# Substitutions in a minibinder designed against Sen15

The target was a Sen15 domain-containing protein from Pichia, annotated as a tRNA-splicing endonuclease subunit.

Target sequence: MLNTLGLANKVKLHLTYSVIWSNITTVVVDQPTKHAAQNEKLEQFGSGVATPTSKTYVLKGENPKSGEVEYVLAISGRKKLTLENLDLLFKGIEEAEHKQFESIDKILMAIVDSDGSILFYYVHRGVKNVNS

Starting binder: DELEEIIEKLKALGAAVTPNPAKDSQFSLGGASVEDVDVVEIFRLMNRIHRRLRGKKPPPYLNFLRYKNEDGEPEPFTIRPPPADGEYEEFNQ

Modelled complex:
């Protein structure tokens, strides 16, 4: 939904060969969408309406600068990304990784433009203190 | 000028420009309650500011984007550039 496997692989190659990340794997995150949720008709019984949910492909790898495992979302520069999408993404990664609630505090966003350039920004979750 | 246009677009999204004396940054964008904002557009605008100010000011950041979940509780987010280590900064050109 937020990306394709092809887009994720493009950023994986960049992280591997230009930024020198190591041990990069792909985590498949199942995210319900309004469209997917409508098609599943979760209140409906029978018939395995477990049609495909939207899948998002999140990279997981070791950042050479921090030495820590980080998560990266590759997304097209033309894709709209809402705050609801971000909230569900954090929760989806935690579910797919079998991690505790709020154990994932940041995601590195990799915005891929049509010319192939990549813009990186961190999104942090749960920052609560504004004026300290 | 181009910087003024970018700042006006950020203000139209509900951002406020706040001095950040602790970091000597000229931009500390205040939070907004914007459930329909396009976060990718925010990234692009912040990167354009950063490229205009490279070598003069620290990269901008945006604090306190707030999303109300299904229970009406705010979910705060902070958008920041990566640390200034040549590799990420080069790619944010």
């Amino acid at each position: 939904m937020l990306n394709t496997l092809g887009l994720a692989n493009k950023v994986k190659l960049h992280l591997t060969y230009s930024v020198i990340w190591s041990n990069i794997t792909t985590v498949v995150v199942d995210q319900p969408t309004k469209h997917a949720a409508q098609n599943e008709k979760l209140e409906q019984f029978g018939s395995g309406v477990a049609t495909p949910t939207s899948k998002t492909y999140v990279l997981k790898g070791e950042n050479p600068k921090s030495g820590e495992v980080e998560y990266v979302l590759a997304i097209s520069g033309r894709k709209k990304l809402t705050l609801e999408n971000l909230d569900l993404l954090f929760k989806g990664i935690e579910e797919a990784e079998h991690k505790q609630f709020e154990s994932i505090d940041k995601i590195l966003m990799a915005i891929v433009d049509s010319d192939g350039s990549i813009l990186f920004y961190y999104v942090h979750r749960g920052v609560k203190n504004v004026n300290s | 000028d181009e910087l003024e246009e970018i700042i006006e677009k950020l203000k139209a999204l509900g951002a406020a420009v706040t001095p950040n004396p602790a970091k000597d940054s000229q931009f500390s964008l205040g939070g907004a309650s914007v459930e329909d904002v396009d976060v990718v557009e925010i990234f692009r605008l912040m990167n354009r500011i950063h490229r205009r100010l490279r070598g003069k000011k620290p990269p901008p950041y945006l604090n306190f984007l707030r999303y109300k979940n299904e229970d009406g509780e705010p979910e705060p987010f902070t958008i920041r550039p990566p640390p200034a280590d040549g590799e990420y900064e080069e790619f944010n050109q």

Every structure described here was predicted by computer, and every outcome was calculated from the modelled interface rather than measured.

Trial 1. The binder received M46I/N47D, at helical residues that both hydrogen-bonded to the target's Y121 through a backbone group. M46 also lay against Y121, and N47 against the target's L119. The pair scored below the starting design and was dropped. No reliable binding pose emerged, leaving it unclear what either substitution did.

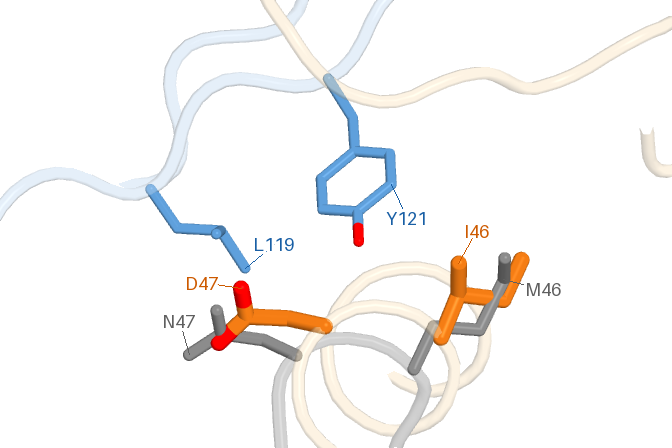
M46I/N47D beside the target's L119 and Y121, with old side chains in gray, new ones in orange and target residues in blue. Only one of the repeated predictions is pictured each time, with dashes for its possible hydrogen bonds; only those that persist from model to model count as bonds in the text.

Trial 2. T78Y changed a binder strand residue whose backbone paired with that of the target's H124. It outperformed the starting design by a wide margin in silico and was carried forward. Tyrosine extended the backbone pairing to the target's G126, added a hydrogen bond to H124 and rested against H124, G126, V127 and K128. The large ring probably covered a stretch of surface that threonine was too short to fill.

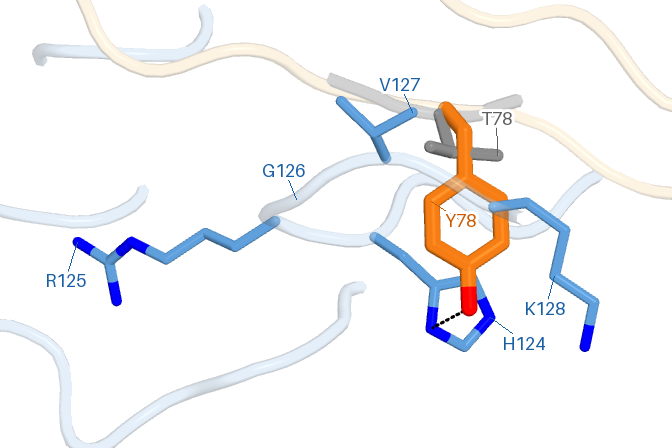
T78Y with target residues H124 through K128.

Trial 3. Two places along that strand came R80F. Arginine had paired its backbone with the target's Y122, leaned on Y122 and H124, and hydrogen-bonded to H124. The substitution was predicted to be strongly deleterious and was discarded. Phenylalanine kept the backbone pairing and the packing on H124, but lost the other contacts. A purely nonpolar ring may have been a poor match for these partly polar neighbours.

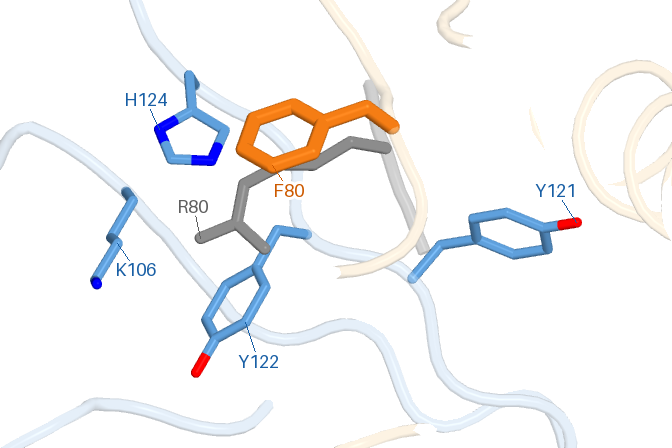
R80F near the target's K106, Y121, Y122 and H124.

Trial 4. N47D/R80Y combined a change at the binder's N47, which touched the target's L119, with another replacement of the arginine lying across Y122 and H124. This variant scored above the best design so far and took its place. D47 still touched L119, while Y80 retained the backbone pairing and packed against both target rings, though without arginine's hydrogen bond to H124. Tyrosine may have suited the site by offering a broad face with a polar tip, but this trial alone could not divide the credit.

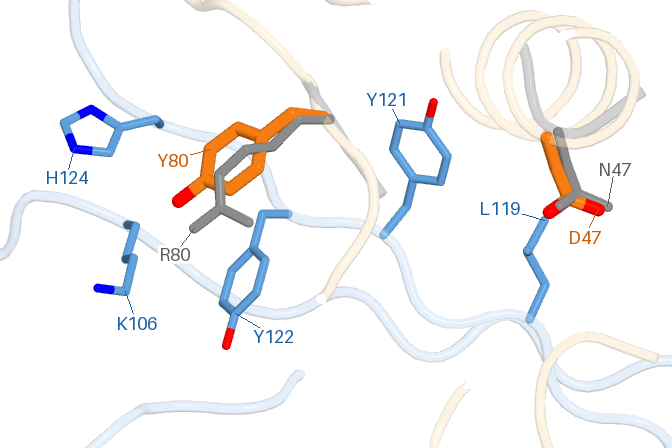
N47D/R80Y with the target's K106, L119, Y121, Y122 and H124.

Trial 5. E35K reversed the charge of a binder loop residue that only grazed the target's T82, L83 and E84. It underperformed in silico and was set aside. Lysine merely brushed T82, and a salt bridge between the binder's R66 and the target's D87 disappeared. One might expect a positive charge to be welcome near E84, but no such pairing formed, and the cost may have been indirect.

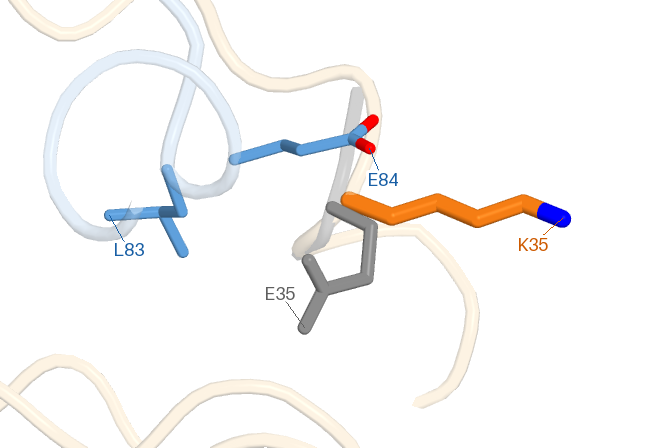
E35K near the target's L83 and E84.

Trial 6. P76Y replaced the proline just before the binder's pairing strand, where it made a backbone hydrogen bond with the target's G126 and rested on G126 and V127. The variant scored far below the best design so far. Tyrosine made the same contacts, so these did not explain the drop, although the binder's L65 lost touch with V127. Proline restricts the backbone, and it may have held this loop in a useful shape.

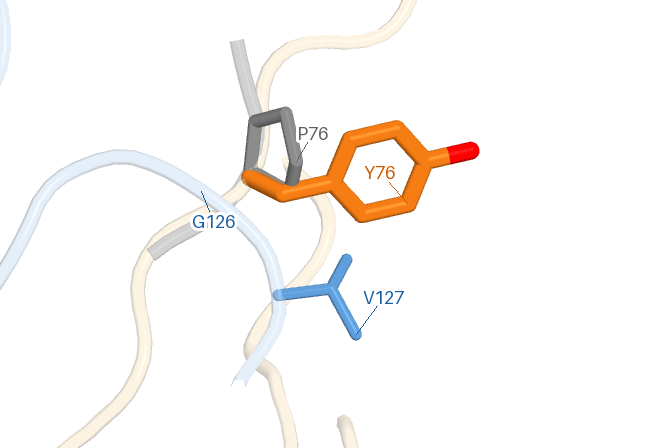
P76Y against the target's G126 and V127.

Trial 7. R44G removed a side chain from the binder's interface helix. Arginine had formed a salt bridge with the target's D113, packed on G77 and hydrogen-bonded to its backbone. The substitution was predicted to be neutral, and R44 stayed. Glycine lost all of this and only skimmed the target's L119, while the binder's V40 came away from I111. Those polar interactions apparently added little, perhaps because water competed well for the same groups.

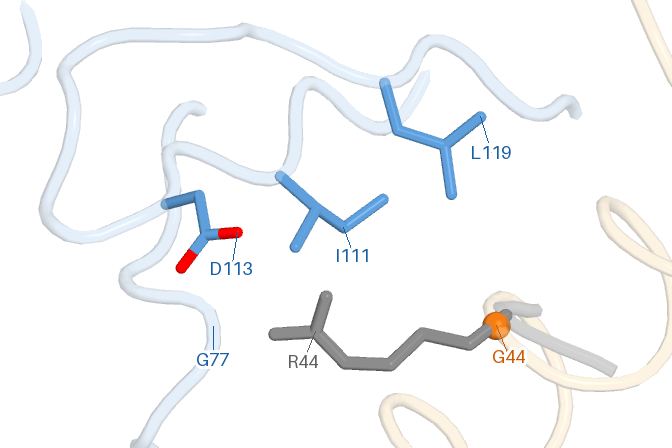
R44G with the target's G77, I111, D113 and L119.

Trial 8. V37A shortened a binder loop residue that made only glancing contact with the target's L81 and T82. It scored below the best design so far. Alanine was just as peripheral, but the neighbouring D38 lost its hydrogen bond to the target's L81 backbone, and the binder's K23 left V130. Valine may have helped position the loop leading into the helix.

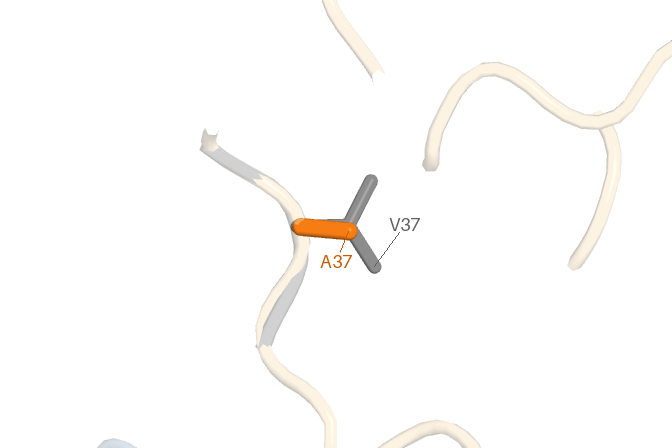
V37A, with no target residue near enough to be drawn.

Trial 9. P76Y/F77Y altered adjacent binder residues. P76 sat on the target's G126 and V127, and F77 nestled among L86, D87, F90, V123 and R125. The pair underperformed badly in silico. The binder could not be placed with confidence. A hydroxyl might be awkward in that largely hydrophobic site, but P76Y had been costly by itself, so F77Y could not be judged separately.

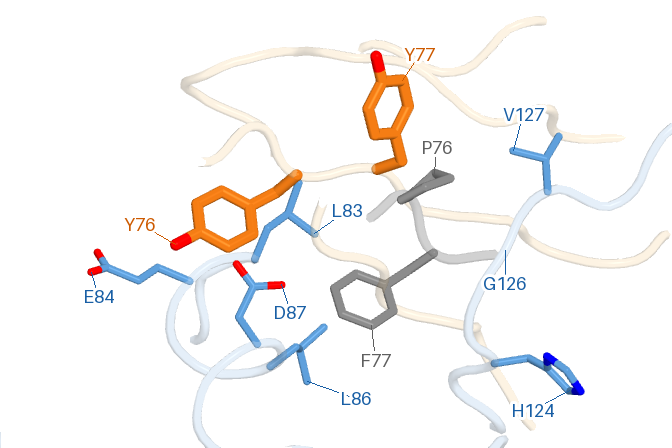
P76Y/F77Y laid onto the earlier design's pose, with target residues including L86, D87, G126 and V127.

Trial 10. V34K put a charged side chain where a binder loop packed against the target's L83. The predicted effect was strongly deleterious. Lysine scarcely reached L83, the binder's D38 lost its bond to the target's L81, and its N63 and L65 both left V127. A compact hydrophobic residue probably suited the leucine better and helped keep the surrounding binder in place.

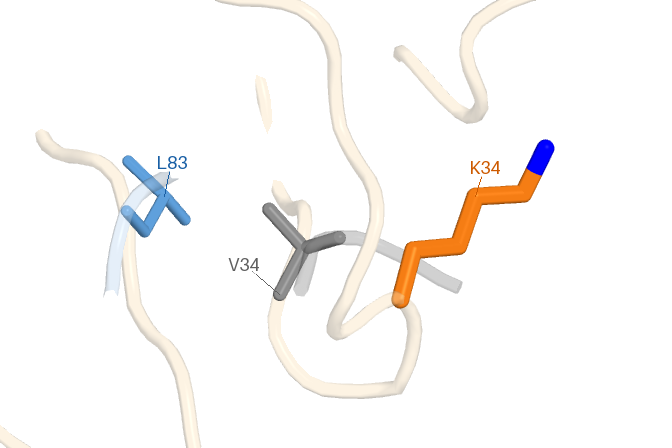
V34K next to the target's L83.

Trial 11. Y78T restored the binder's original threonine, replacing a tyrosine that spanned the target from H124 to K128. This scored far below the best design so far, and tyrosine stayed. Threonine kept the backbone pairing and even hydrogen-bonded to the target backbone at G126 and K128, but packed only on K128. Together with trial 2, this suggested that broad coverage mattered more here than extra hydrogen bonds.

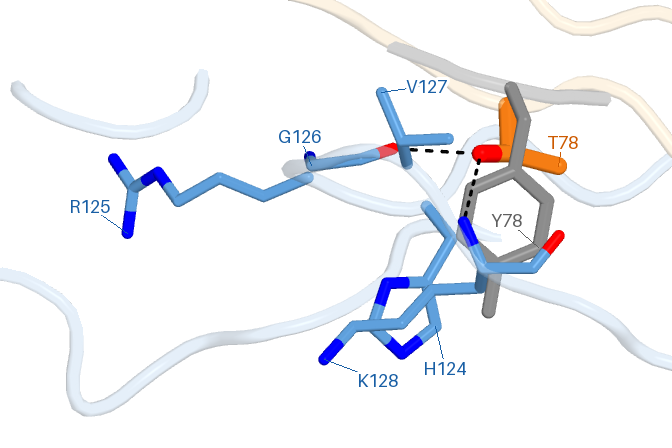
Y78T with target residues H124 through K128.

Trial 12. E35K/P82E changed the binder glutamate at the fringe of the target's T82, L83 and E84, along with a proline that rested on F120 and Y122. The variant underperformed by a large margin in silico. The pose shifted, with E82 now pairing with the target's Y122 and the binder's Y80 with H124, while K35 only grazed T82. The strand had apparently slipped along its partner. Losing the proline may have allowed this, though E35K had also been unfavourable alone.

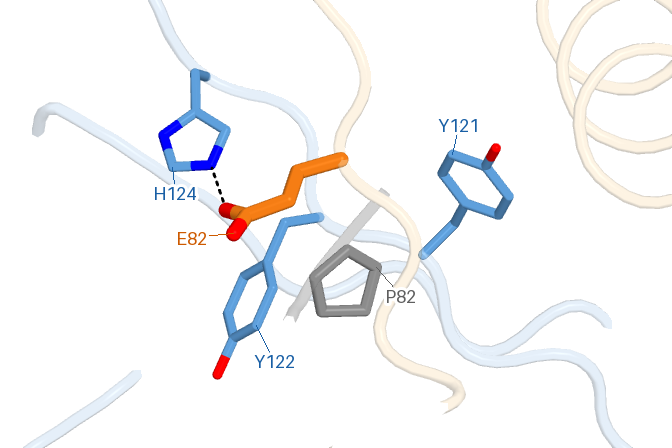
P82E with the target's Y121, Y122 and H124, the old binder laid onto the new pose.

Trial 13. V34L/H50Y enlarged the binder valine touching the target's L83 and replaced a helical histidine that had no consistent target contact. The combination was predicted to be highly deleterious. It yielded no dependable pose, so there were no contacts to explain the result, and neither substitution could be singled out.

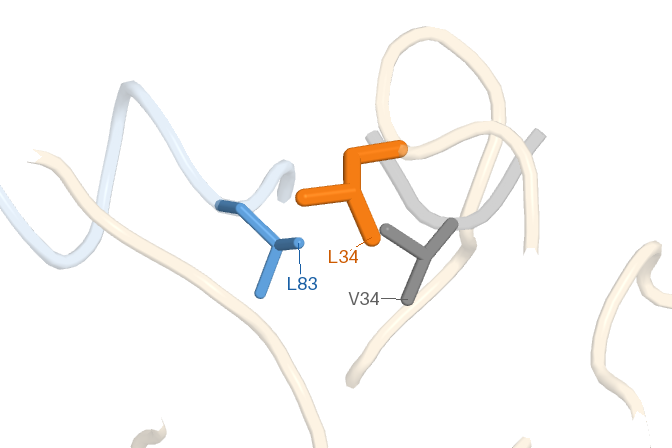
V34L beside the target's L83.

Trial 14. P76Y/P82E replaced the prolines on either side of the binder's pairing strand, one against the target's G126 and V127, the other against F120 and Y122. The score fell far below that of the best design so far. The binder moved, and neither new residue held a lasting contact with the target. This fitted the idea that the prolines helped align the strand, although P76Y alone could have accounted for the poor score.

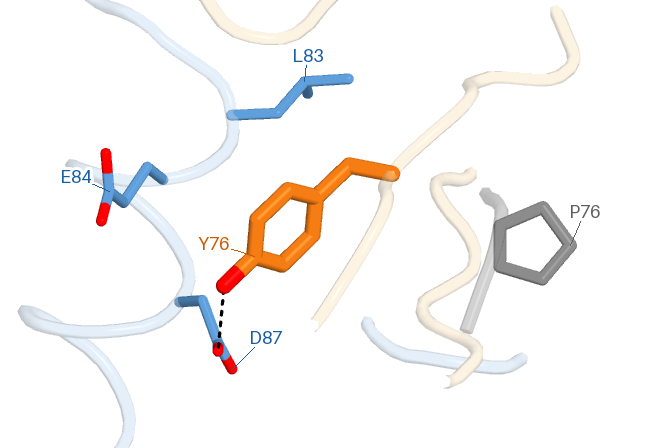
P76Y with the target's L83, E84 and D87, the old binder laid onto the new pose.

Trial 15. D47N returned the binder's original asparagine to the helical position touching the target's L119. The prediction was essentially neutral, and D47 was retained. Asparagine made the same contact, so charge seemed to matter little here. Because this variant kept Y80, it also pointed to R80Y as the source of the gain in trial 4.

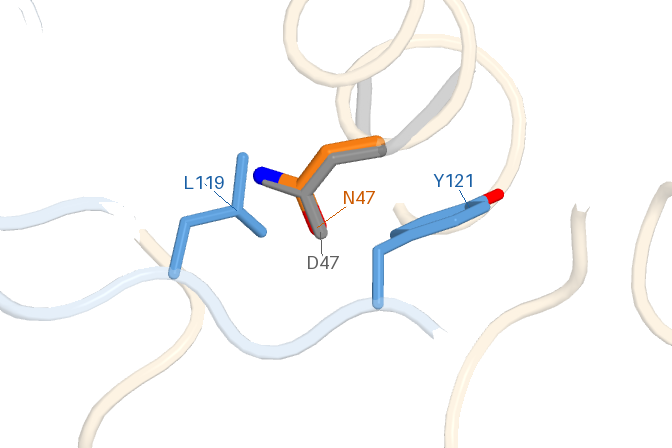
D47N near the target's L119 and Y121.

Trial 16. Y80S/P81A shrank the binder tyrosine lying across the target's Y122 and H124, and the proline resting on Y121. The pair underperformed severely in silico. Serine kept the backbone pairing and hydrogen-bonded to H124 but packed on neither ring, while alanine still touched Y121. Lost coverage at position 80 was a plausible cause, as was a looser backbone at 81.

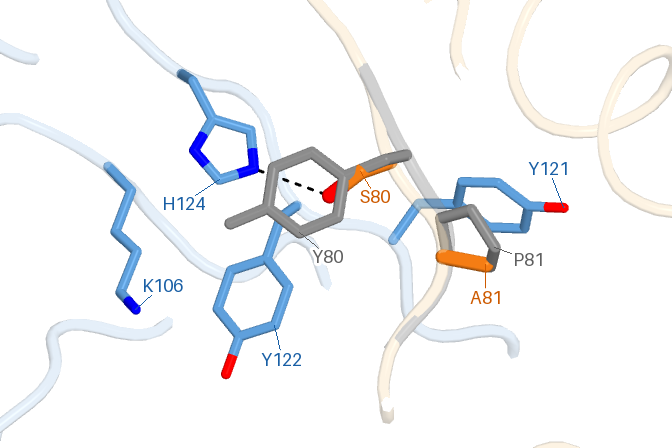
Y80S/P81A with the target's K106, Y121, Y122 and H124.

Trial 17. P76K/E87D replaced the binder proline on the target's G126 and V127, and shortened a binder glutamate that lightly touched the target's K65. The variant scored well below the best design so far. Lysine preserved the proline's contacts, and the new aspartate only skimmed the target's H14 and V19. As in trial 6, the binder's L65 left V127, again suggesting a structural role for proline, though E87D may have contributed.

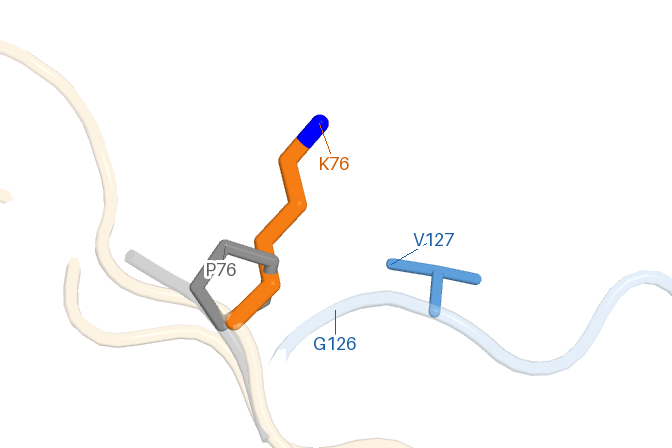
P76K against the target's G126 and V127.

Trial 18. K23R exchanged one positive side chain for another in a binder loop that packed on the target's V130. It scored about level with the best design so far, so lysine was kept. Arginine gave up that packing and only brushed the target's N129 and S132, suggesting that this outlying contact counted for little.

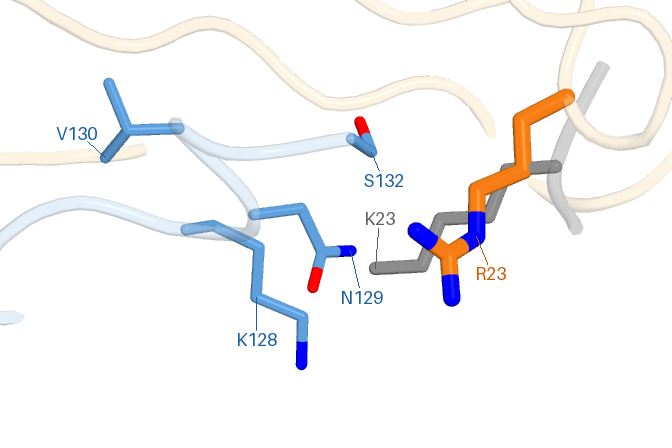
K23R with the target's K128, N129, V130 and S132.

The best design overall came from trial 4 and carried N47D/T78Y/R80Y. It scored far above the starting binder, and its interface was predicted with confidence.

Final binder: DELEEIIEKLKALGAAVTPNPAKDSQFSLGGASVEDVDVVEIFRLMDRIHRRLRGKKPPPYLNFLRYKNEDGEPEPFYIYPPPADGEYEEFNQ

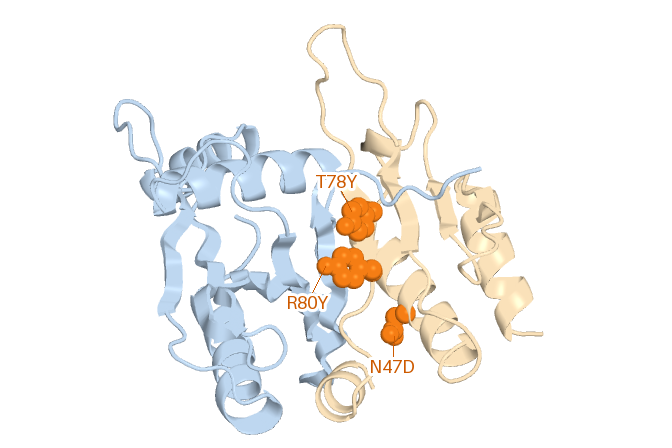
The whole final complex, with the target in pale blue, the binder in pale orange and side chains that differ from the start as orange spheres.

So what does this target want? The predictions favor a binder strand whose backbone pairs with the target's Y122, H124 and G126, carrying side chains large enough to cover the surface alongside. Tyrosine did best at binder position 78, across the target's H124 to K128, and at position 80, across Y122 and H124. Being aromatic was not enough at 80, where phenylalanine scored far below arginine.

The modelled interface also rested on hydrophobic residues. The binder's F77 sat against the target's L86, F90 and V123, its F43 against M109, I111, Y121 and V123, and its V39 and V40 around L81. None was changed on its own, so their importance is inferred from their contacts. The predictions also favor valine at binder positions 34 and 37 and proline at 76, with weaker support for the prolines at 81 and 82, which were only replaced alongside other substitutions.

Binder positions 23, 44 and 47 tolerated the changes tried, even the loss of a salt bridge. What the predictions disfavor is putting lysine at 34 or 35, shrinking the side chains that cover the target's strand, or replacing the prolines that appear to keep the two strands aligned.